Researcher: The target is a Corynebacterium GNAT family N-acetyltransferase: MIERASFSDLSATDAYAISALRTDVFYLEQSCEEPEMDWRDLEDTAEHYFIRDDNDSRKIIAYLRVIDTLDEYSSSYPRTIGRVVVDAASRGRGLSSKLLQQVIADHPDTGLILHAQTQAKGVYEKAGFHEVGETFMEAGIEHITMVRDAARGEA

The starting minibinder has 63 residues: NWLKPPPPGAPAAEQEAFSRAVRARADELRDRLRRSREGEPGAGTEESDREMDLLFDYFPYRQ

Folding the sequences together gives this model.
């Protein structure tokens, strides 16, 4: 079951579990050298999407965050997807793809933007994202900005 | 066709070898899906689609 919450609606245990998952992967596994806690988790519009472990409901095994876009893409793509992570022992189940689909379903009229690892862009392409700009390196991995246009409703 | 991750605490070389295998498999699947969209006969795209969704769990991103 996918859950969605603002920071103020997260329990202390859930906020801890999210932080544990993000730091386990980004700090310990990927050796990221940037601060993981950027204070944007606390923004009123920040949305925390997550899946709990089936056997231990305090453990969160998959997560992503949706926040406001702050750069030149903000007018067309006002929401940014980031912090996409699955617990190492729970990978290979399609959990991150399920979270992505839920974000899209929840934001049908909203342009979305993210930074995809280039080797994973096939999933984003299937979800209606397309590349913009040039590739760039982050934490030793090649990335590309990808965007999804808001649904063009035909009245 | 299923990749088996090494156990937690496995030597770094095994972890890196698995990471390379996941990346290589993702490249192969993306190329298959591209060729299918370009009209190549030999439909296996539903299986490739599903496998790509499973592999996505191995590509976390911070931003």

Where do they meet?

Modeller: The binder's first helix lies along target Q119 to E125, and its second meets target R91 to S97 and G122 to K126. Its tail reaches the target strands around R83 and H115. Structures and binding outcomes here are all computed, not measured.

Researcher: Does A26M+Y61F give the target a stronger partner?

Modeller: Yes, a far stronger one is predicted, and it becomes the running best. Binder A26 only grazes target Q119, whereas methionine rests on A120. In the tail, F61 keeps the backbone bonds to target R83 and V84, leaves H143 and gains largely nonpolar neighbours, including I81, L114 and Y124. Better packing may explain it, but neither substitution is isolated.

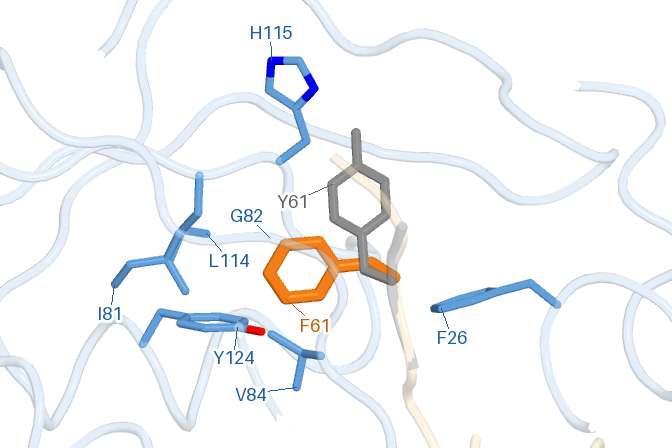
Y61F, with the old side chain gray, the new one orange and target residues, including I81, L114 and Y124, blue. Only one of the repeated predictions is pictured each time, with dashes for its possible hydrogen bonds; the description keeps to bonds found in a majority of the models.

Researcher: With R30N added, is the complex more or less stable?

Modeller: More stable in the model, so it is carried forward. This first-helix arginine pairs with target E125 but sits near positive K121. Asparagine instead hydrogen-bonds to the target backbone at Q119 and G122, probably a better fit with less repulsion.

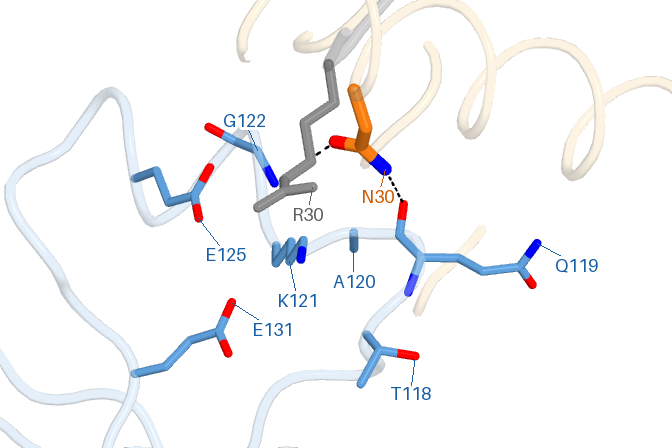
R30N beside target Q119, K121, G122 and E125.

Researcher: Does D49N improve binding?

Modeller: No, it is predicted to be roughly neutral. Either second-helix residue touches target K126 and bonds to it through the backbone, so the charge seems dispensable here.

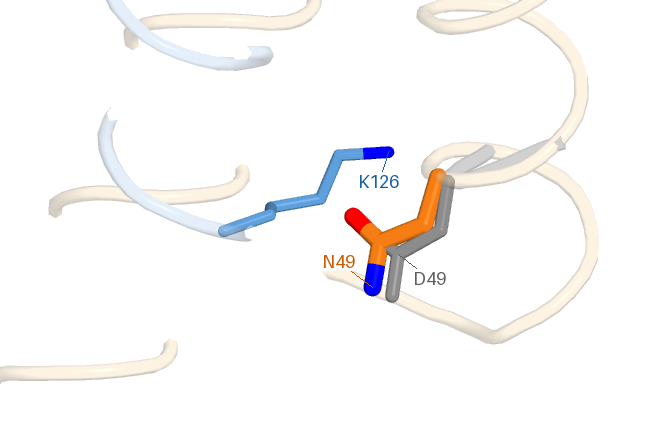
D49N beside target K126.

Researcher: Does R37N make the binder less sticky?

Modeller: No, it is modelled as equally sticky. The first helix loses its packing and hydrogen bond with target E125, which apparently contribute little.

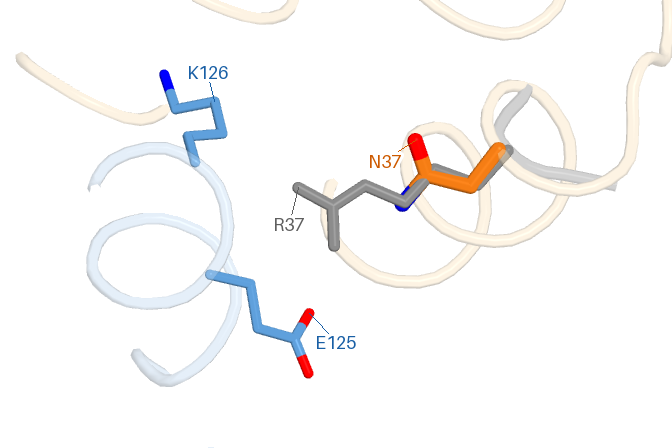
R37N with target E125 and K126.

Researcher: Does N30L+L33F hurt or help?

Modeller: It hurts predicted binding. Leucine lies against target K121 and G122 but cannot make asparagine's side-chain hydrogen bonds. A helical turn away, phenylalanine trades target G122 for E125, and binder R37 loses hold of E125. The missing bonds are a plausible cause, though either substitution could be responsible.

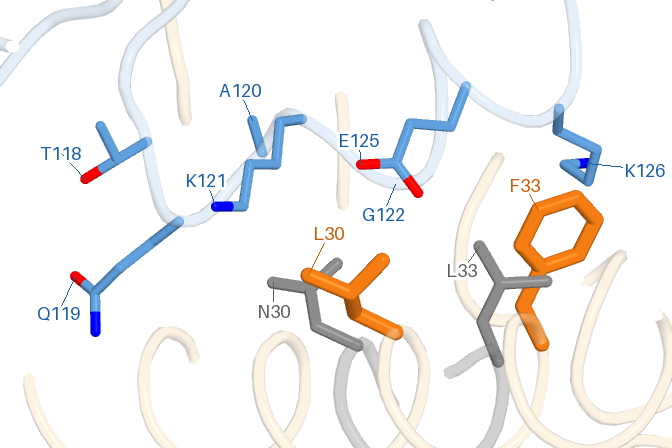
N30L+L33F with target K121, G122, E125 and K126.

Researcher: Does D27E make the binder stickier?

Modeller: No, about equally sticky by prediction. The longer acid in the first helix keeps the hydrogen bond to target Q119 and adds some packing there, without evident benefit.

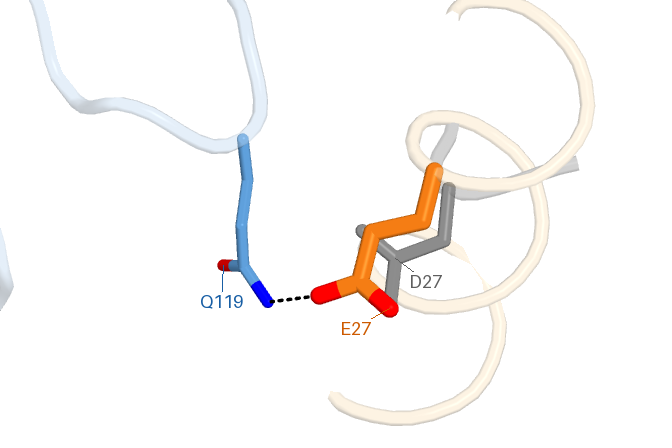
D27E beside target Q119.

Researcher: Does R62Y make a stronger partner than the running best?

Modeller: No, an equivalent one is expected. This tail arginine forms salt bridges with target E34 and E36 but lies near positive R83. Tyrosine keeps the backbone bonds and the contacts with target F26 and C32. Broader packing and less repulsion may offset the lost bridges.

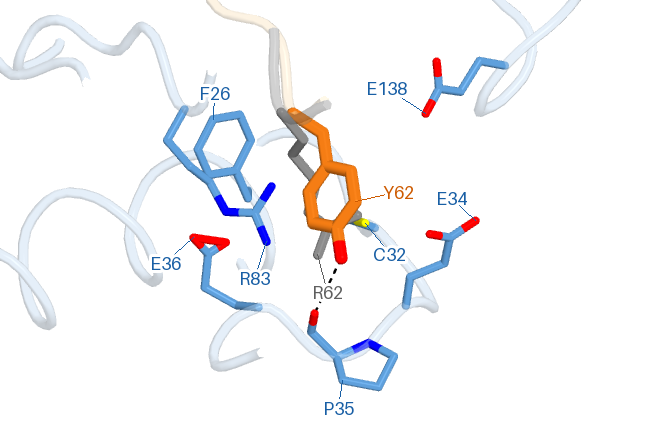
R62Y among target F26, C32, E34, E36 and R83.

Researcher: Would R37Y leave the complex more or less stable?

Modeller: About equally stable, as computed. Tyrosine only brushes target E125 and K126, again suggesting that arginine's bond to E125 is optional.

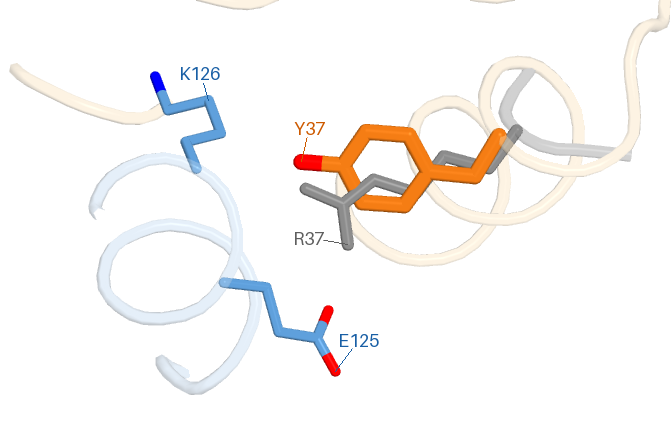
R37Y with target E125 and K126.

Researcher: Does N30S+R37D improve binding?

Modeller: No, predicted binding worsens. Serine loses the bonds to the target backbone at Q119 and G122, and aspartate loses contact with target E125. Binder position 37 tolerates other residues, which casts suspicion on the short serine, but an acid near E125 could also cost something.

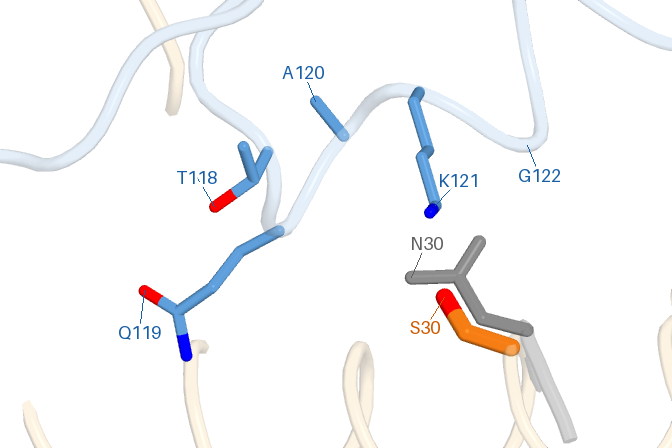
N30S with target Q119 and G122.

Researcher: Is the binder less sticky with F61E?

Modeller: No, it is predicted to be stickier, and this becomes the running best. Glutamate gives up much of the ring's nonpolar packing, keeps the backbone pairing with target R83 and V84, and hydrogen-bonds to target H143 and the Q117 backbone. The pocket offers polar partners too, though these bonds need not be the cause.

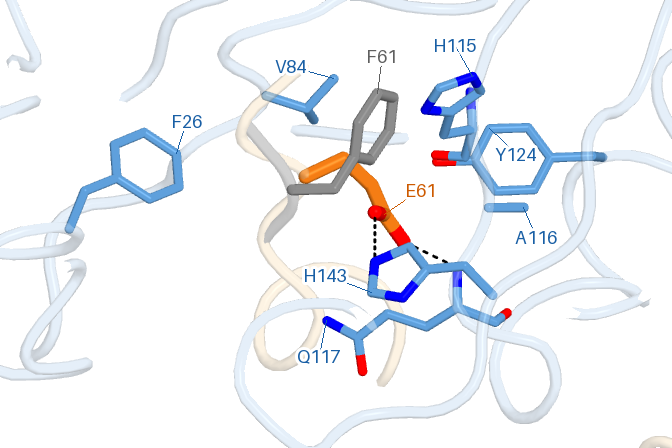
F61E among target V84, Q117 and H143.

Researcher: Does E61G+R62S help or hurt?

Modeller: Neither, in the model. Glycine retains only the backbone pairing with target R83 and V84. Serine still touches target F26 and R83 but loses the salt bridges to E34 and E36. The contacts don't explain why so much can go without cost.

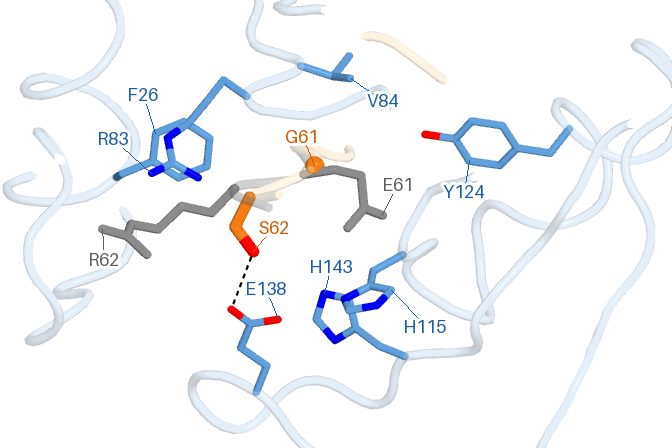
E61G+R62S with target F26, R83 and V84.

Researcher: Does F59L make it stickier?

Modeller: No, computed stickiness is about the same. At the start of the tail, leucine stays against target Q119 and A120 and exchanges packing on Q117 for a backbone hydrogen bond. Meanwhile, binder D27 loses target Q119.

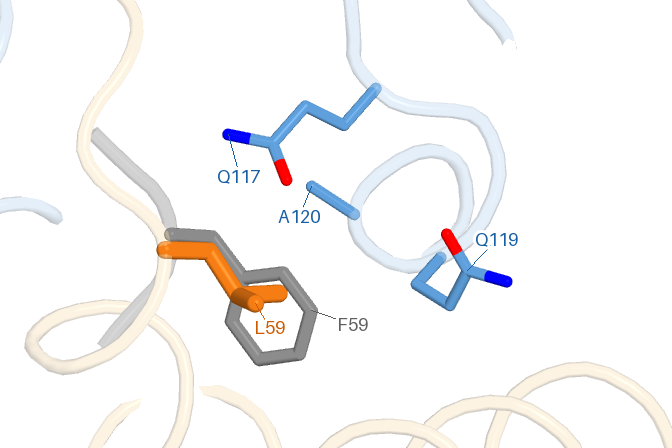
F59L beside target Q117, Q119 and A120.

Researcher: Does G44F+F59L give the target a stronger partner?

Modeller: Yes, by prediction, and both substitutions join the running best. Binder G44, in a loop, has no lasting target contact, while phenylalanine lies against target K126, which also regains a salt bridge with binder D49. Leucine behaves as before. Since F59L alone is neutral, the gain points to G44F, alone or together with leucine, perhaps because the ring covers lysine's hydrocarbon stem.

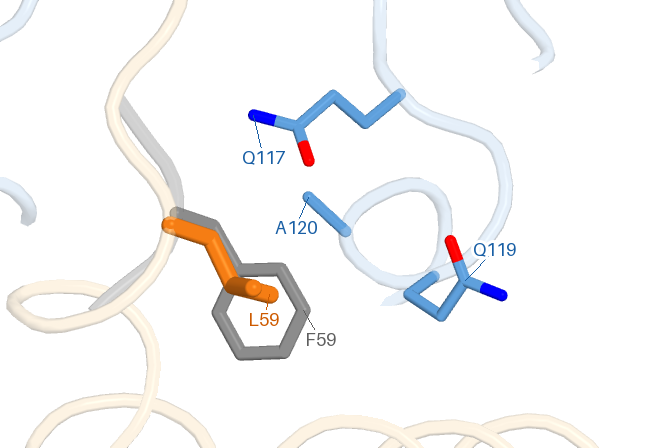
F59L, from G44F+F59L, with target Q117, Q119 and A120.

Researcher: With L54A+D57S, is the complex more or less stable?

Modeller: About equally stable in the prediction. In the second helix, alanine keeps target G92 but loses R93. Binder D57 bonds to the target backbone from G92 to S96, a stretch that seems suited to cradling a carboxylate, whereas serine bonds only to R91 and G92. The contacts leave this tolerance unexplained.

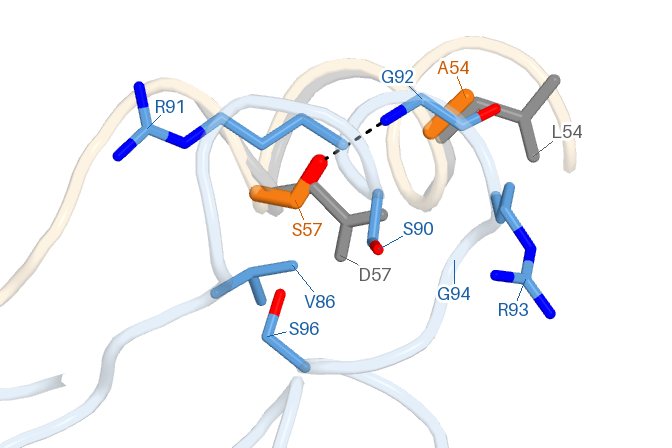
L54A+D57S with target R91, G92, R93 and S96.

Researcher: Does L54H+E61S improve binding?

Modeller: No, it is modelled as roughly neutral. Histidine keeps leucine's neighbours and adds a bond to the target G92 backbone. Serine bonds to the backbone of target H115 instead of Q117, possibly an even exchange.

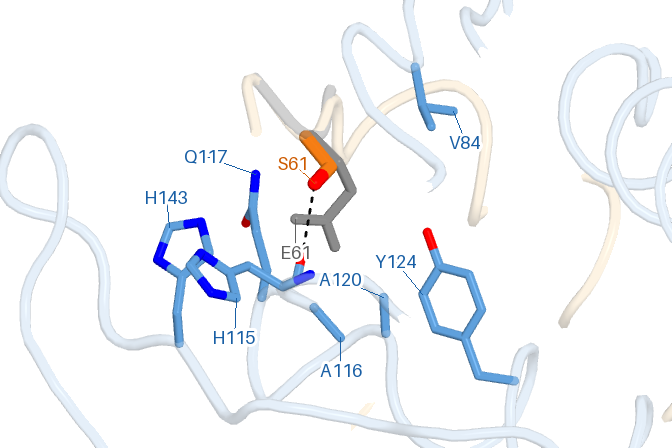
E61S among target V84, H115 and Q117.

Researcher: Does E61M make the binder less sticky?

Modeller: No, it is expected to be equally sticky. Methionine trades the bond to target Q117 for packing against I81, L114 and their neighbours, with the backbone pairing intact. A charge at binder position 61 thus appears unnecessary.

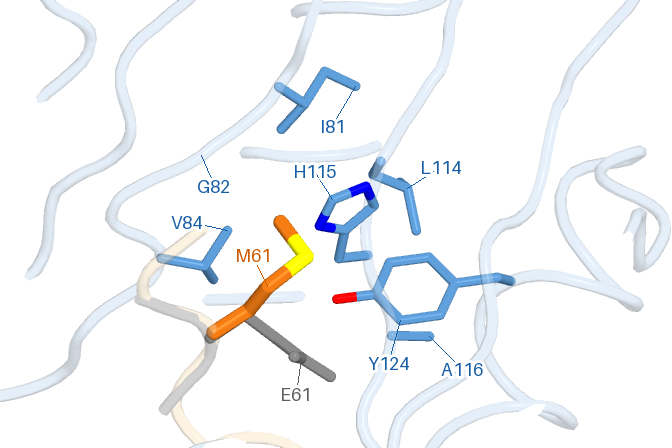
E61M among target I81, V84, L114 and H115.

Researcher: Does Y58R+R62N hurt or help?

Modeller: It hurts predicted binding badly. Binder Y58, ending the second helix, rests on target R91 and G92, while R62 reaches target F26, E36 and R83. Neither replacement holds a steady contact, and the binder shifts on the target. Other changes at 62 are tolerated, so placing arginine near target R91 is suspect, but this trial cannot separate the two.

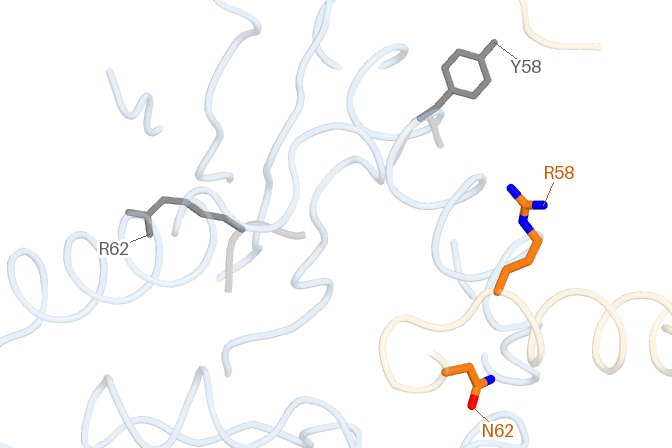
Y58R+R62N, with the old binder laid onto the new pose and no target residue close enough to draw.

Researcher: Does L33D+E61Y make it stickier?

Modeller: No, less sticky in the model. Aspartate abandons leucine's packing on target G122 and K126 and brings a negative charge near E125. Tyrosine keeps the backbone pairing and bonds to the target backbone at I81 and H115, although binder P60 loses target F26. The aspartate seems the likelier cause, without being isolated.

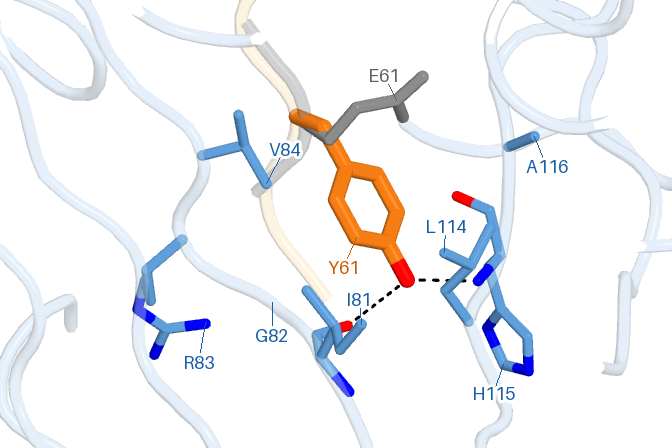
E61Y among target I81, R83, V84 and H115.

Researcher: Does L54S make a stronger partner than the running best?

Modeller: No, the prediction is an equivalent one. Serine loses contact with target R93 but bonds to the G92 backbone, so bulk seems unnecessary here.

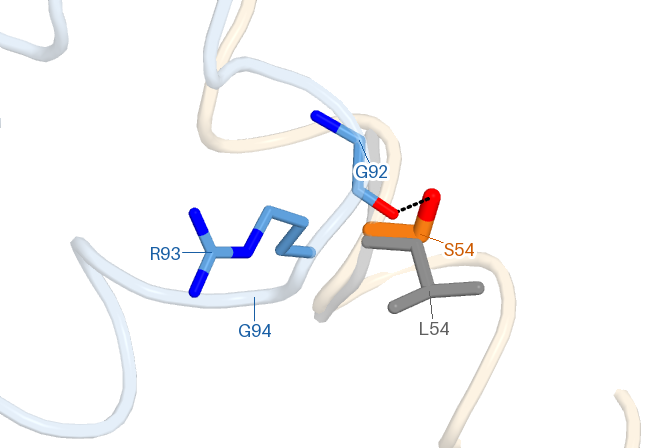
L54S beside target G92, R93 and G94.

Researcher: Which design is best overall?

Modeller: A26M+R30N+G44F+F59L+Y61E, predicted to bind far better than the start, with a confidently modelled interface: NWLKPPPPGAPAAEQEAFSRAVRARMDELNDRLRRSREGEPGAFTEESDREMDLLFDYLPERQ

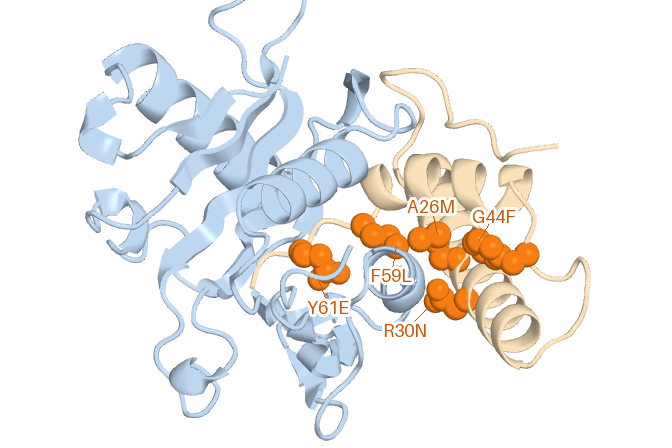
The whole final complex, with the target pale blue, the binder pale orange and side chains that differ from the start as orange spheres.

Researcher: What does this target want from a binder?

Modeller: The predictions favor asparagine at binder position 30, bonding to the backbone of the target helix around Q119 and G122. They favor nonpolar packing along that same helix, including binder F44 against target K126. Binder M26, L33 and L59 also lie there, though none shows a benefit on its own.

In the second helix, binder M52, D53 and F56 supply contacts that these trials leave untested, and Y58 covers target R91 and G92. In the tail, position 61 pairs its backbone with target R83 and V84 whatever the side chain. Glutamate there outranks phenylalanine, yet methionine matches glutamate. Binder positions 27, 37, 49, 54, 57 and 62 each accept some change.

The combinations to avoid, on these predictions, remove binder N30's hydrogen bonds, put an acid at 33 near target E125, or strip the contacts of 58 and 62 together.